# Fitting a minibinder to the helical face of a phasin domain

The surface covered by this binder is long and mostly helical. It belongs to a phasin domain-containing protein from Gammaproteobacteria, and it presents a stripe of nonpolar side chains, bordered by charged ones, that leads to a short loop and another helix. The minibinder, 94 residues long, lays three helices against it.

Target sequence: MQENILNAFAEQAKTMYSPMAKFNSLFVDNMEKLTEFQISAIKSYAEMGLSQLKSAAEIKDADTMRSYTSAQAETATSLNKKIMEDAKAMSDMAMEFKTQIEGIMEEVRSTAATTASTAAKPAPKAKTAA

Starting binder sequence: SYREALRRLVERLERLIERLEEAYNGNKGLDEMERVKERLERRFERNPDDPFARIAADLGRGKYGGVKEGLEGQYRFLLSQRKAARERYRAALQ

Structure prediction before any mutation:
């Protein structure tokens, strides 16, 4: 009885401790992905934005306005493509994180069921667990 | 161990903060964008009847104006996550 109770406590501690450690690791991994993604995206937007601001700063007359307008179509296309790609990448990261969390939750449910079954079984005097 | 996992969590969040700070402080493009925006505003202020000065200033205020604020927002978010992780780590030492 006493050894079975100690084993049940040890298994319960493992059950709670391991999923918490996995969750913390998963959380940081996703924070890293998000941070790297945002730094890269902001760098790209800064490069495109600086280029556009420099072109806007040269607008002084109809000729320079025409030059700006000619360049703008290509830049606007590149920016829209980047925005759409970034939105998809963020959606994919969110779905991957959700799937990984669901895996941890299933592990917790499965391990808790095993722990409860083990604790209920061991003592002849503890037939009240039947 | 859980305590060690929390320590590594704090260390990794600190690394993320450092990387974001390096990206922010090292981005000369963000600094130059601010200088160009100010130049466009001053040009418009000196010459408000010039339609080209108005167009240039309006373009400077456009969707590129929030890039710096976006990085600052990410930095503050990471600081809050590090604070929460440190509190959990301290609690685990007891």
């Amino acid at each position: 009885m006493q050894e079975n109770i100690l084993n049940a406590f040890a298994e319960q501690a493992k059950t709670m401790y391991s999923p918490m450690a996995k969750f913390n690791s998963l959380f940081v991994d996703n924070m890293e992905k998000l941070t790297e993604f945002q730094i890269s995206a902001i760098k790209s937007y800064a490069e495109m934005g600086l280029s556009q601001l420099k072109s806007a700063a040269e607008i002084k007359d109809a000729d320079t306005m025409r030059s700006y307008t000619s360049a703008q179509a290509e830049t606007a296309t590149s920016l829209n493509k980047k925005i759409m790609e970034d939105a998809k990448a963020m959606s994919d990261m969110a779905m991957e994180f959700k799937t990984q969390i669901e895996g941890i939750m299933e592990e917790v449910r499965s391990t808790a069921a095993t722990t409860a079954s083990t604790a209920a079984k061991p003592a002849p005097k503890a037939k009240t667990a039947a | 161990s859980y305590r060690e996992a929390l320590r590594r969590l704090v260390e990794r969040l600190e690394r993320l903060i450092e990387r974001l700070e390096e990206a922010y402080n090292g981005n000369k493009g963000l600094d130059e964008m601010e200088r160009v925006k100010e130049r466009l505003e001053r040009r418009f202020e000196r010459n408000p009847d010039d339609p080209f000065a108005r167009i240039a200033a309006d373009l400077g205020r456009g969707k590129y104006g929030g890039v710096k604020e976006g990085l600052e927002g990410q930095y503050r978010f990471l600081l809050s996550q590090r604070k929460a992780a440190r509190e959990r780590y301290r609690a685990a030492l007891q």

Every structure and effect here comes from a prediction model's assessment of the interface, not from measurement. Each trial makes one mutation in the parent, meaning the best binder so far.

## The N-terminus and the centre of the interface

The first trial, Y2W at the start of binder helix 1, scores level with the parent and is not kept. Tyr2 rests against the target's Tyr17 and Met20 and makes a backbone hydrogen bond to Tyr17. Tryptophan touches the same residues without that bond, and its larger ring brings no net benefit.

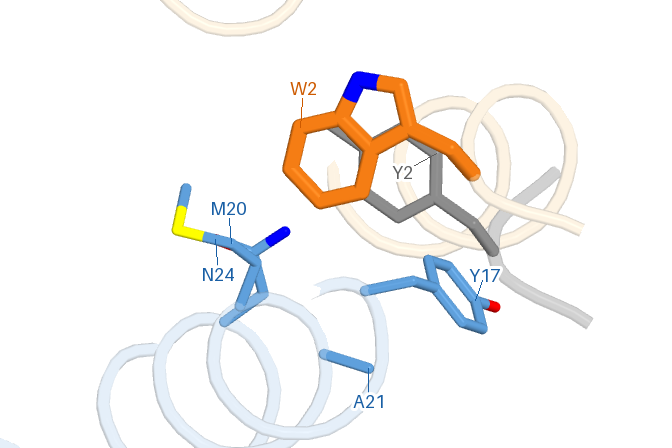
Y2W beside target Tyr17, Met20, Ala21 and Asn24, with the old side chain gray, the new one orange and target residues blue. Throughout, dashed lines are the polar contacts of just the one model drawn; the description keeps to bonds found in a majority of the models.

With K63I, in helix 3, the modelled interaction gets much stronger. Lys63 only grazes the target's Leu79, whereas isoleucine sits against target Gly49, Gln52 and Leu53. Glycine leaves a shallow hollow on a helix, and this one probably suits an uncharged side chain better than a long, charged one. The binder also shifts, bringing its Leu20 to target Gln38 and its Tyr24 and Asn27 to target Ile42 while giving up some other contacts, so the gain may not be entirely local. This variant becomes the parent.

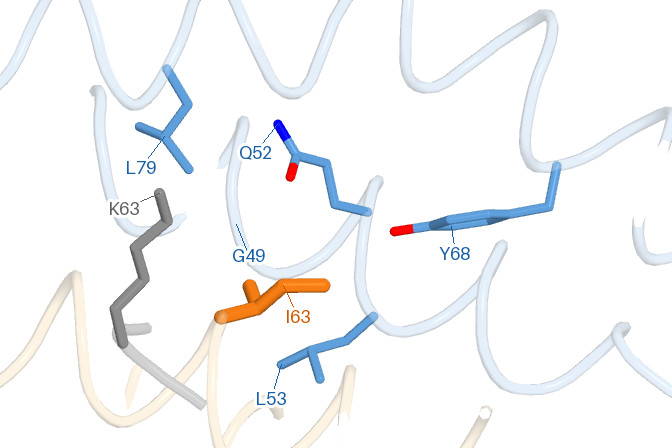
K63I with target Gly49, Gln52, Leu53, Tyr68 and Leu79.

M33F, in helix 2, scores far below the parent and is dropped. Phenylalanine meets the same target residues as methionine: Ala46, Gly49, Leu50 and Leu53. However, the binder moves, losing the contacts just gained by its Leu20, Tyr24 and Asn27 and forming others through helix 3. A rigid ring plausibly cannot fit where a flexible chain does without displacing the binder.

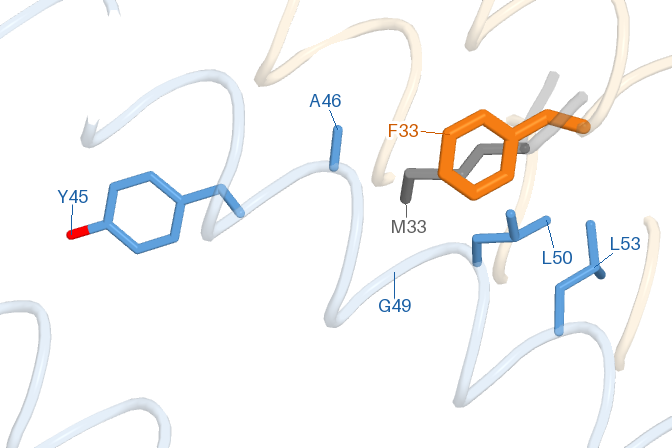
M33F among target Tyr45, Ala46, Gly49, Leu50 and Leu53.

## Around the target's Phe27 to Gln38

R88A, near the end of helix 3, is expected to make no real difference, so the parent stands. Arg88 only brushes the target's Ile101, and alanine has no lasting contact with the target. There seems to be little here for a shorter side chain to lose.

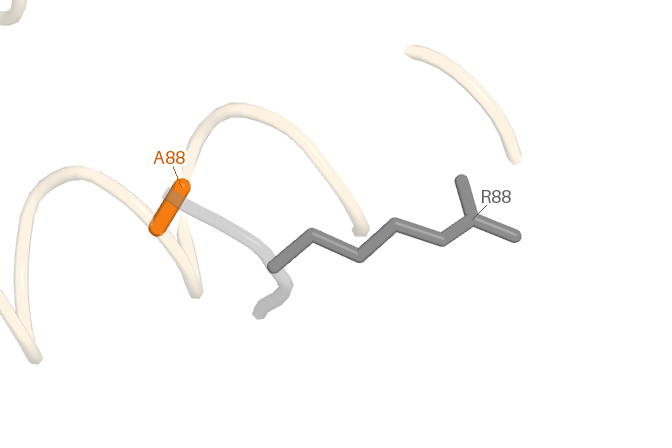
R88A, with the old binder laid onto the new pose and no target residue near enough to draw.

Reversing a charge in helix 1 with R12E leaves the modelled interaction about as strong as before. Arg12 lies against the target's Val28 and forms a salt bridge with target Glu32; glutamate keeps only the Val28 contact. Exposed salt bridges often contribute little because water competes for both charges, which may be the case here. Arg12 stays.

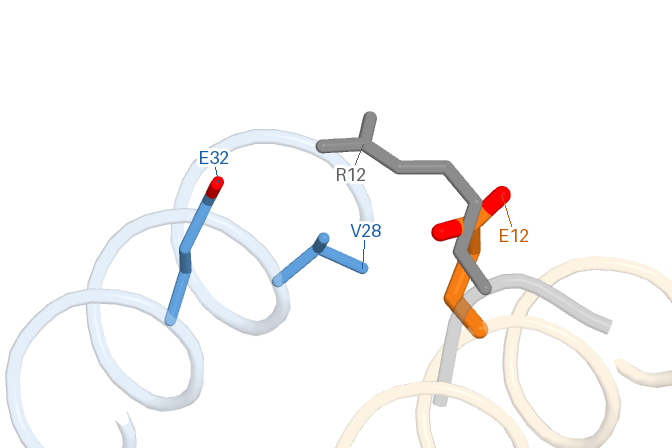
R12E next to target Val28 and Glu32.

Q81L, in helix 3, scores much like the parent and is set aside. Gln81 touches the target's Leu34 and Ala94, while leucine touches target Met31 instead. The more hydrophobic side chain appears simply to exchange partners.

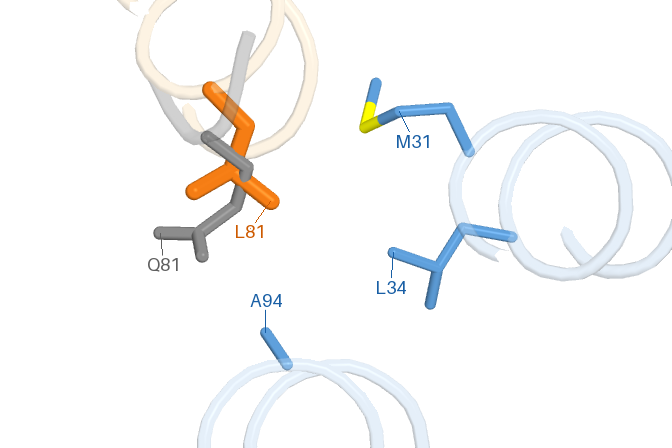
Q81L with target Met31, Leu34 and Ala94.

One position along, R82L makes the design more likely to bind, by the model. Both arginine and leucine contact the target's Met31, but leucine does so without bringing a charge to this nonpolar neighbour, a possible reason for the gain. Elsewhere, binder Tyr89 reaches target Val28, while the binder's Leu16, Leu20 and Asn27 lose touch with target Met31, Gln38 and Ile42, respectively. R82L is carried forward alongside K63I.

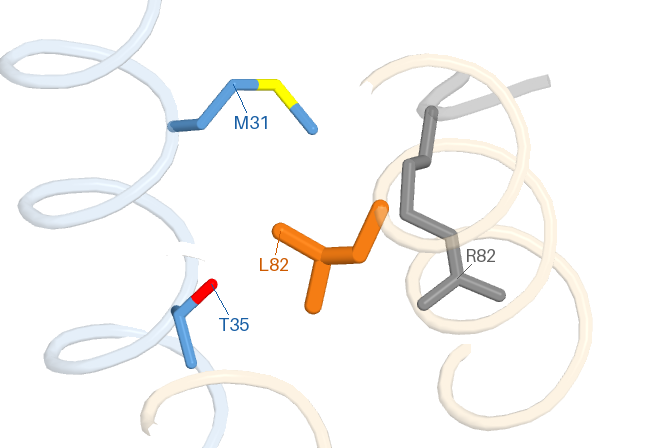
R82L near target Met31 and Thr35, with the old binder laid onto the new pose.

Q74P, within helix 3, is expected to hurt and is not adopted. Glutamine and proline both make only glancing contact with the target's Gln38, so the contacts do not explain the loss. The likelier cause is the backbone: proline lacks the amide hydrogen needed for helical hydrogen bonding and tends to bend a helix.

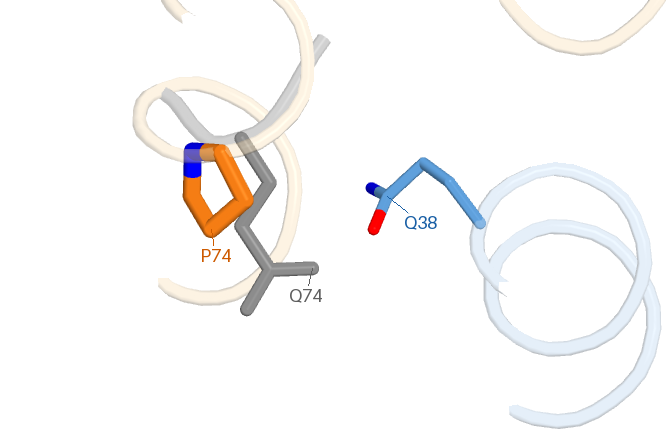
Q74P beside target Gln38.

## The two ends of the interface

Back at the binder's N-terminus, Y2N scores on a par with the parent, which keeps its tyrosine. In this parent, Tyr2 touches the target's Ala21 and hydrogen-bonds to target Asn24. Asparagine instead leans on target Tyr17 and hydrogen-bonds to it. Since tryptophan is also tolerated, this position seems indifferent to size.

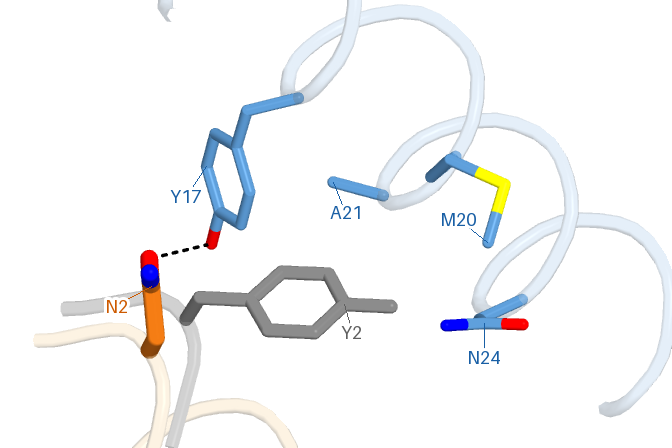
Y2N with target Tyr17, Met20, Ala21 and Asn24.

At the opposite end, in helix 2, R43N is expected neither to help nor to hurt. Arg43 donates a hydrogen bond to the backbone of Ile59 in the target's loop, and the shorter asparagine makes no persistent contact. That bond appears dispensable, though the parent is unchanged.

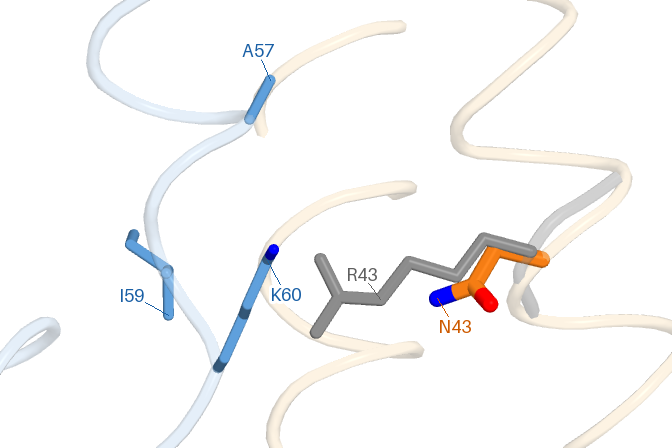
R43N near target Ala57, Ile59 and Lys60.

R43Y, at the same site, leaves the design about as likely to bind, by the model. Tyrosine also gives up the bond to target Ile59, and its ring finds no stable partner on the target. Both replacements suggest that this position matters little, and Arg43 remains.

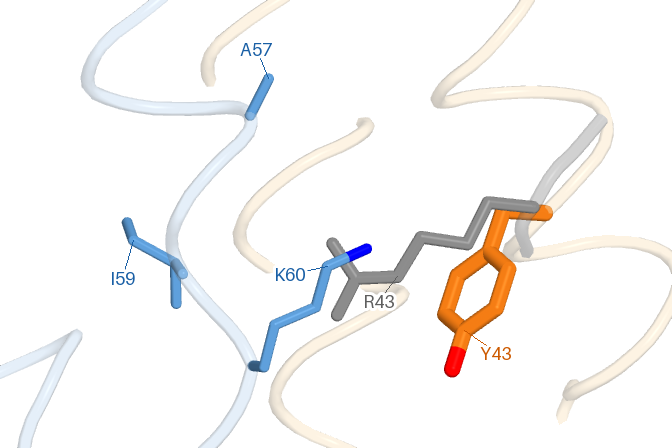
R43Y near target Ala57, Ile59 and Lys60.

## Along the nonpolar stripe

With L16F, in helix 1, the modelled interaction holds steady. Leu16 contacts the target's Glu32 and Thr35, and phenylalanine extends that reach to target Val28 and Met31. Meanwhile binder Leu78 loses contact with target Thr35, which may offset the wider coverage. The mutation is not kept.

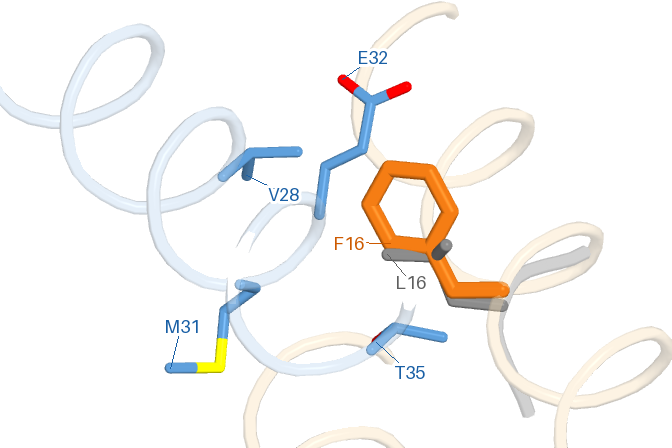
L16F among target Val28, Met31, Glu32 and Thr35.

I55L, in helix 3, scores about even with the parent and is left out. Ile55 touches the target's Met65; leucine, the same size but differently branched, also reaches target Ile59. Either shape seems to serve, and an added contact need not mean a better design.

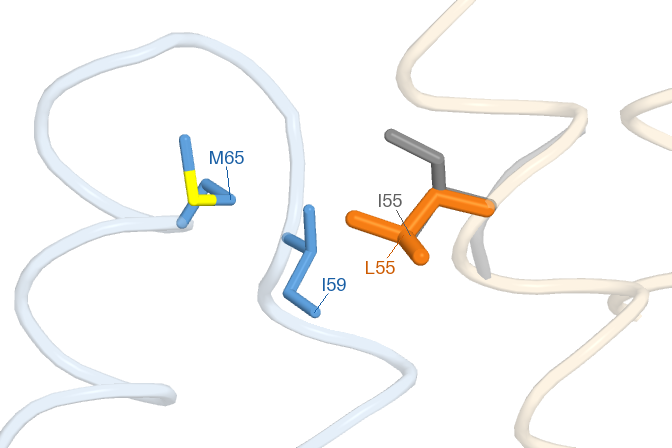
I55L with target Ile59 and Met65.

With L9F, in helix 1, the modelled interaction gets weaker. Phenylalanine keeps leucine's contacts with the target's Asn24 and Val28 and adds Ser25. Around it, however, binder Tyr2 loses target Ala21 and its hydrogen bond to Asn24, and binder Leu13 loses target Val28. The ring may prop this end of the helix away from the target. Leu9 is retained.

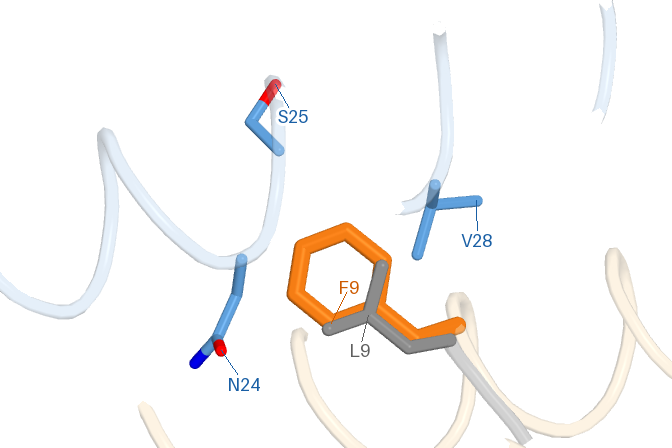
L9F beside target Asn24, Ser25 and Val28.

L40M, in helix 2, has no clear predicted effect, and the parent stands. Leu40 covers the target's Ala57, and the longer methionine reaches Ala56 as well, while binder Leu30 loses target Ala46. This small nonpolar patch appears to accept either side chain.

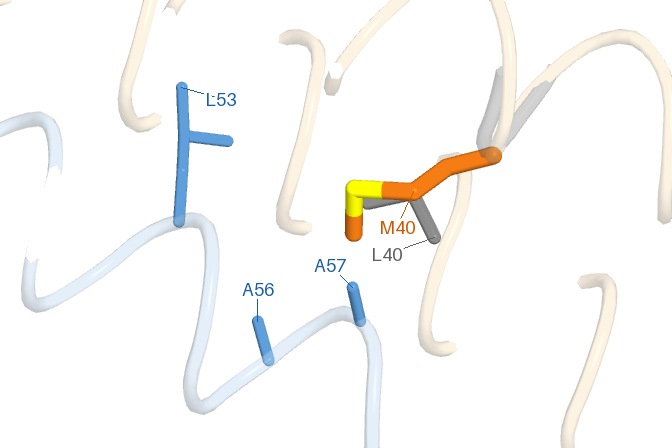
L40M with target Leu53, Ala56 and Ala57.

I63H, in helix 3, scores close to the parent, so Ile63 stays. Of isoleucine's target partners, Gly49, Gln52 and Leu53, histidine keeps only Gln52, but it adds a hydrogen bond to target Tyr68. This refines the lesson of K63I: the position need not be strictly hydrophobic. Isoleucine and a mostly neutral histidine both engage the target, and that may be their shared advantage over lysine.

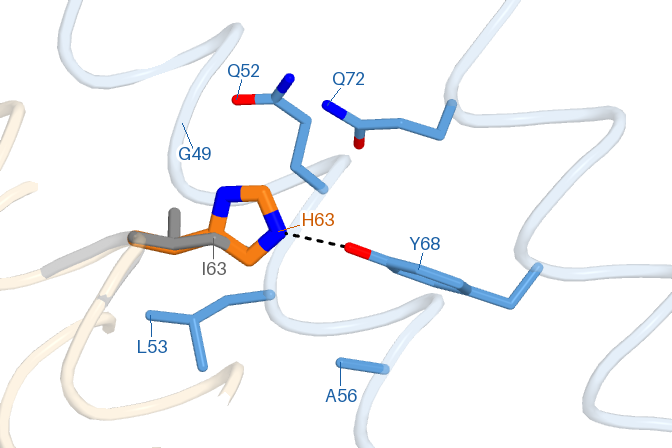
I63H among target Gly49, Gln52, Leu53, Ala56, Tyr68 and Gln72.

M33L, in helix 2, leaves predicted binding essentially unchanged and is not carried forward. Leucine preserves methionine's contacts with the target's Gly49, Leu50 and Leu53. Set beside M33F, this suggests that the site suits a medium-sized aliphatic chain, with no special need for sulfur.

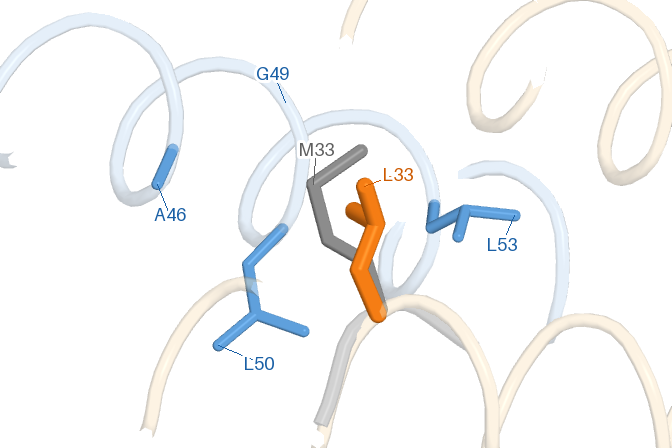
M33L with target Ala46, Gly49, Leu50 and Leu53.

## The whole interface

The best design of the series carries K63I and R82L. It scores far above the starting binder, and its interface is predicted with confidence.

Final binder sequence: SYREALRRLVERLERLIERLEEAYNGNKGLDEMERVKERLERRFERNPDDPFARIAADLGRGIYGGVKEGLEGQYRFLLSQLKAARERYRAALQ

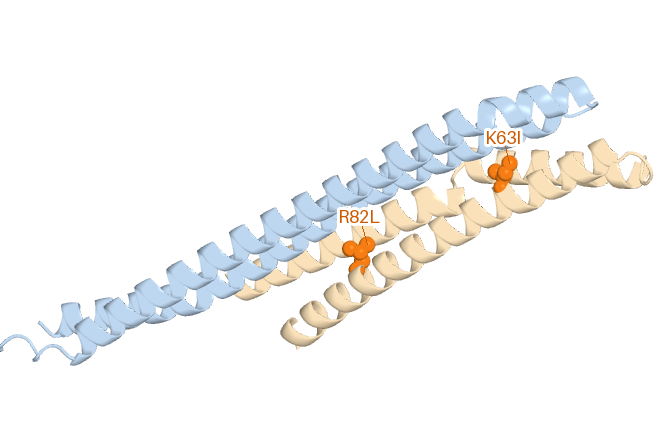
The final complex, with the target pale blue, the binder pale orange and the side chains changed by K63I and R82L as orange spheres.

The predictions favor uncharged side chains at two places on this target. The larger effect is near target Gly49, Gln52 and Leu53, where binder position 63 does well with isoleucine or histidine, and nearby position 33 with methionine or leucine. The other is at target Met31, where leucine is preferred to arginine at binder position 82.

Along the rest of the stripe, the modelled interface rests on nonpolar binder residues: leucine at 9, leucine or phenylalanine at 16, leucine or methionine at 40, and isoleucine or leucine at 55. The binder's Phe52, Leu71 and Leu78 also lie against the target, though no trial tests them. Binder positions 2, 12, 43, 81 and 88 tolerate the replacements tried, even where a hydrogen bond or salt bridge disappears.

The predictions disfavor lysine at binder position 63, phenylalanine at 9 and especially at 33, and proline at 74 within helix 3. Overall, they favor intact helices whose side chains fit the target's stripe without pushing their neighbours off it.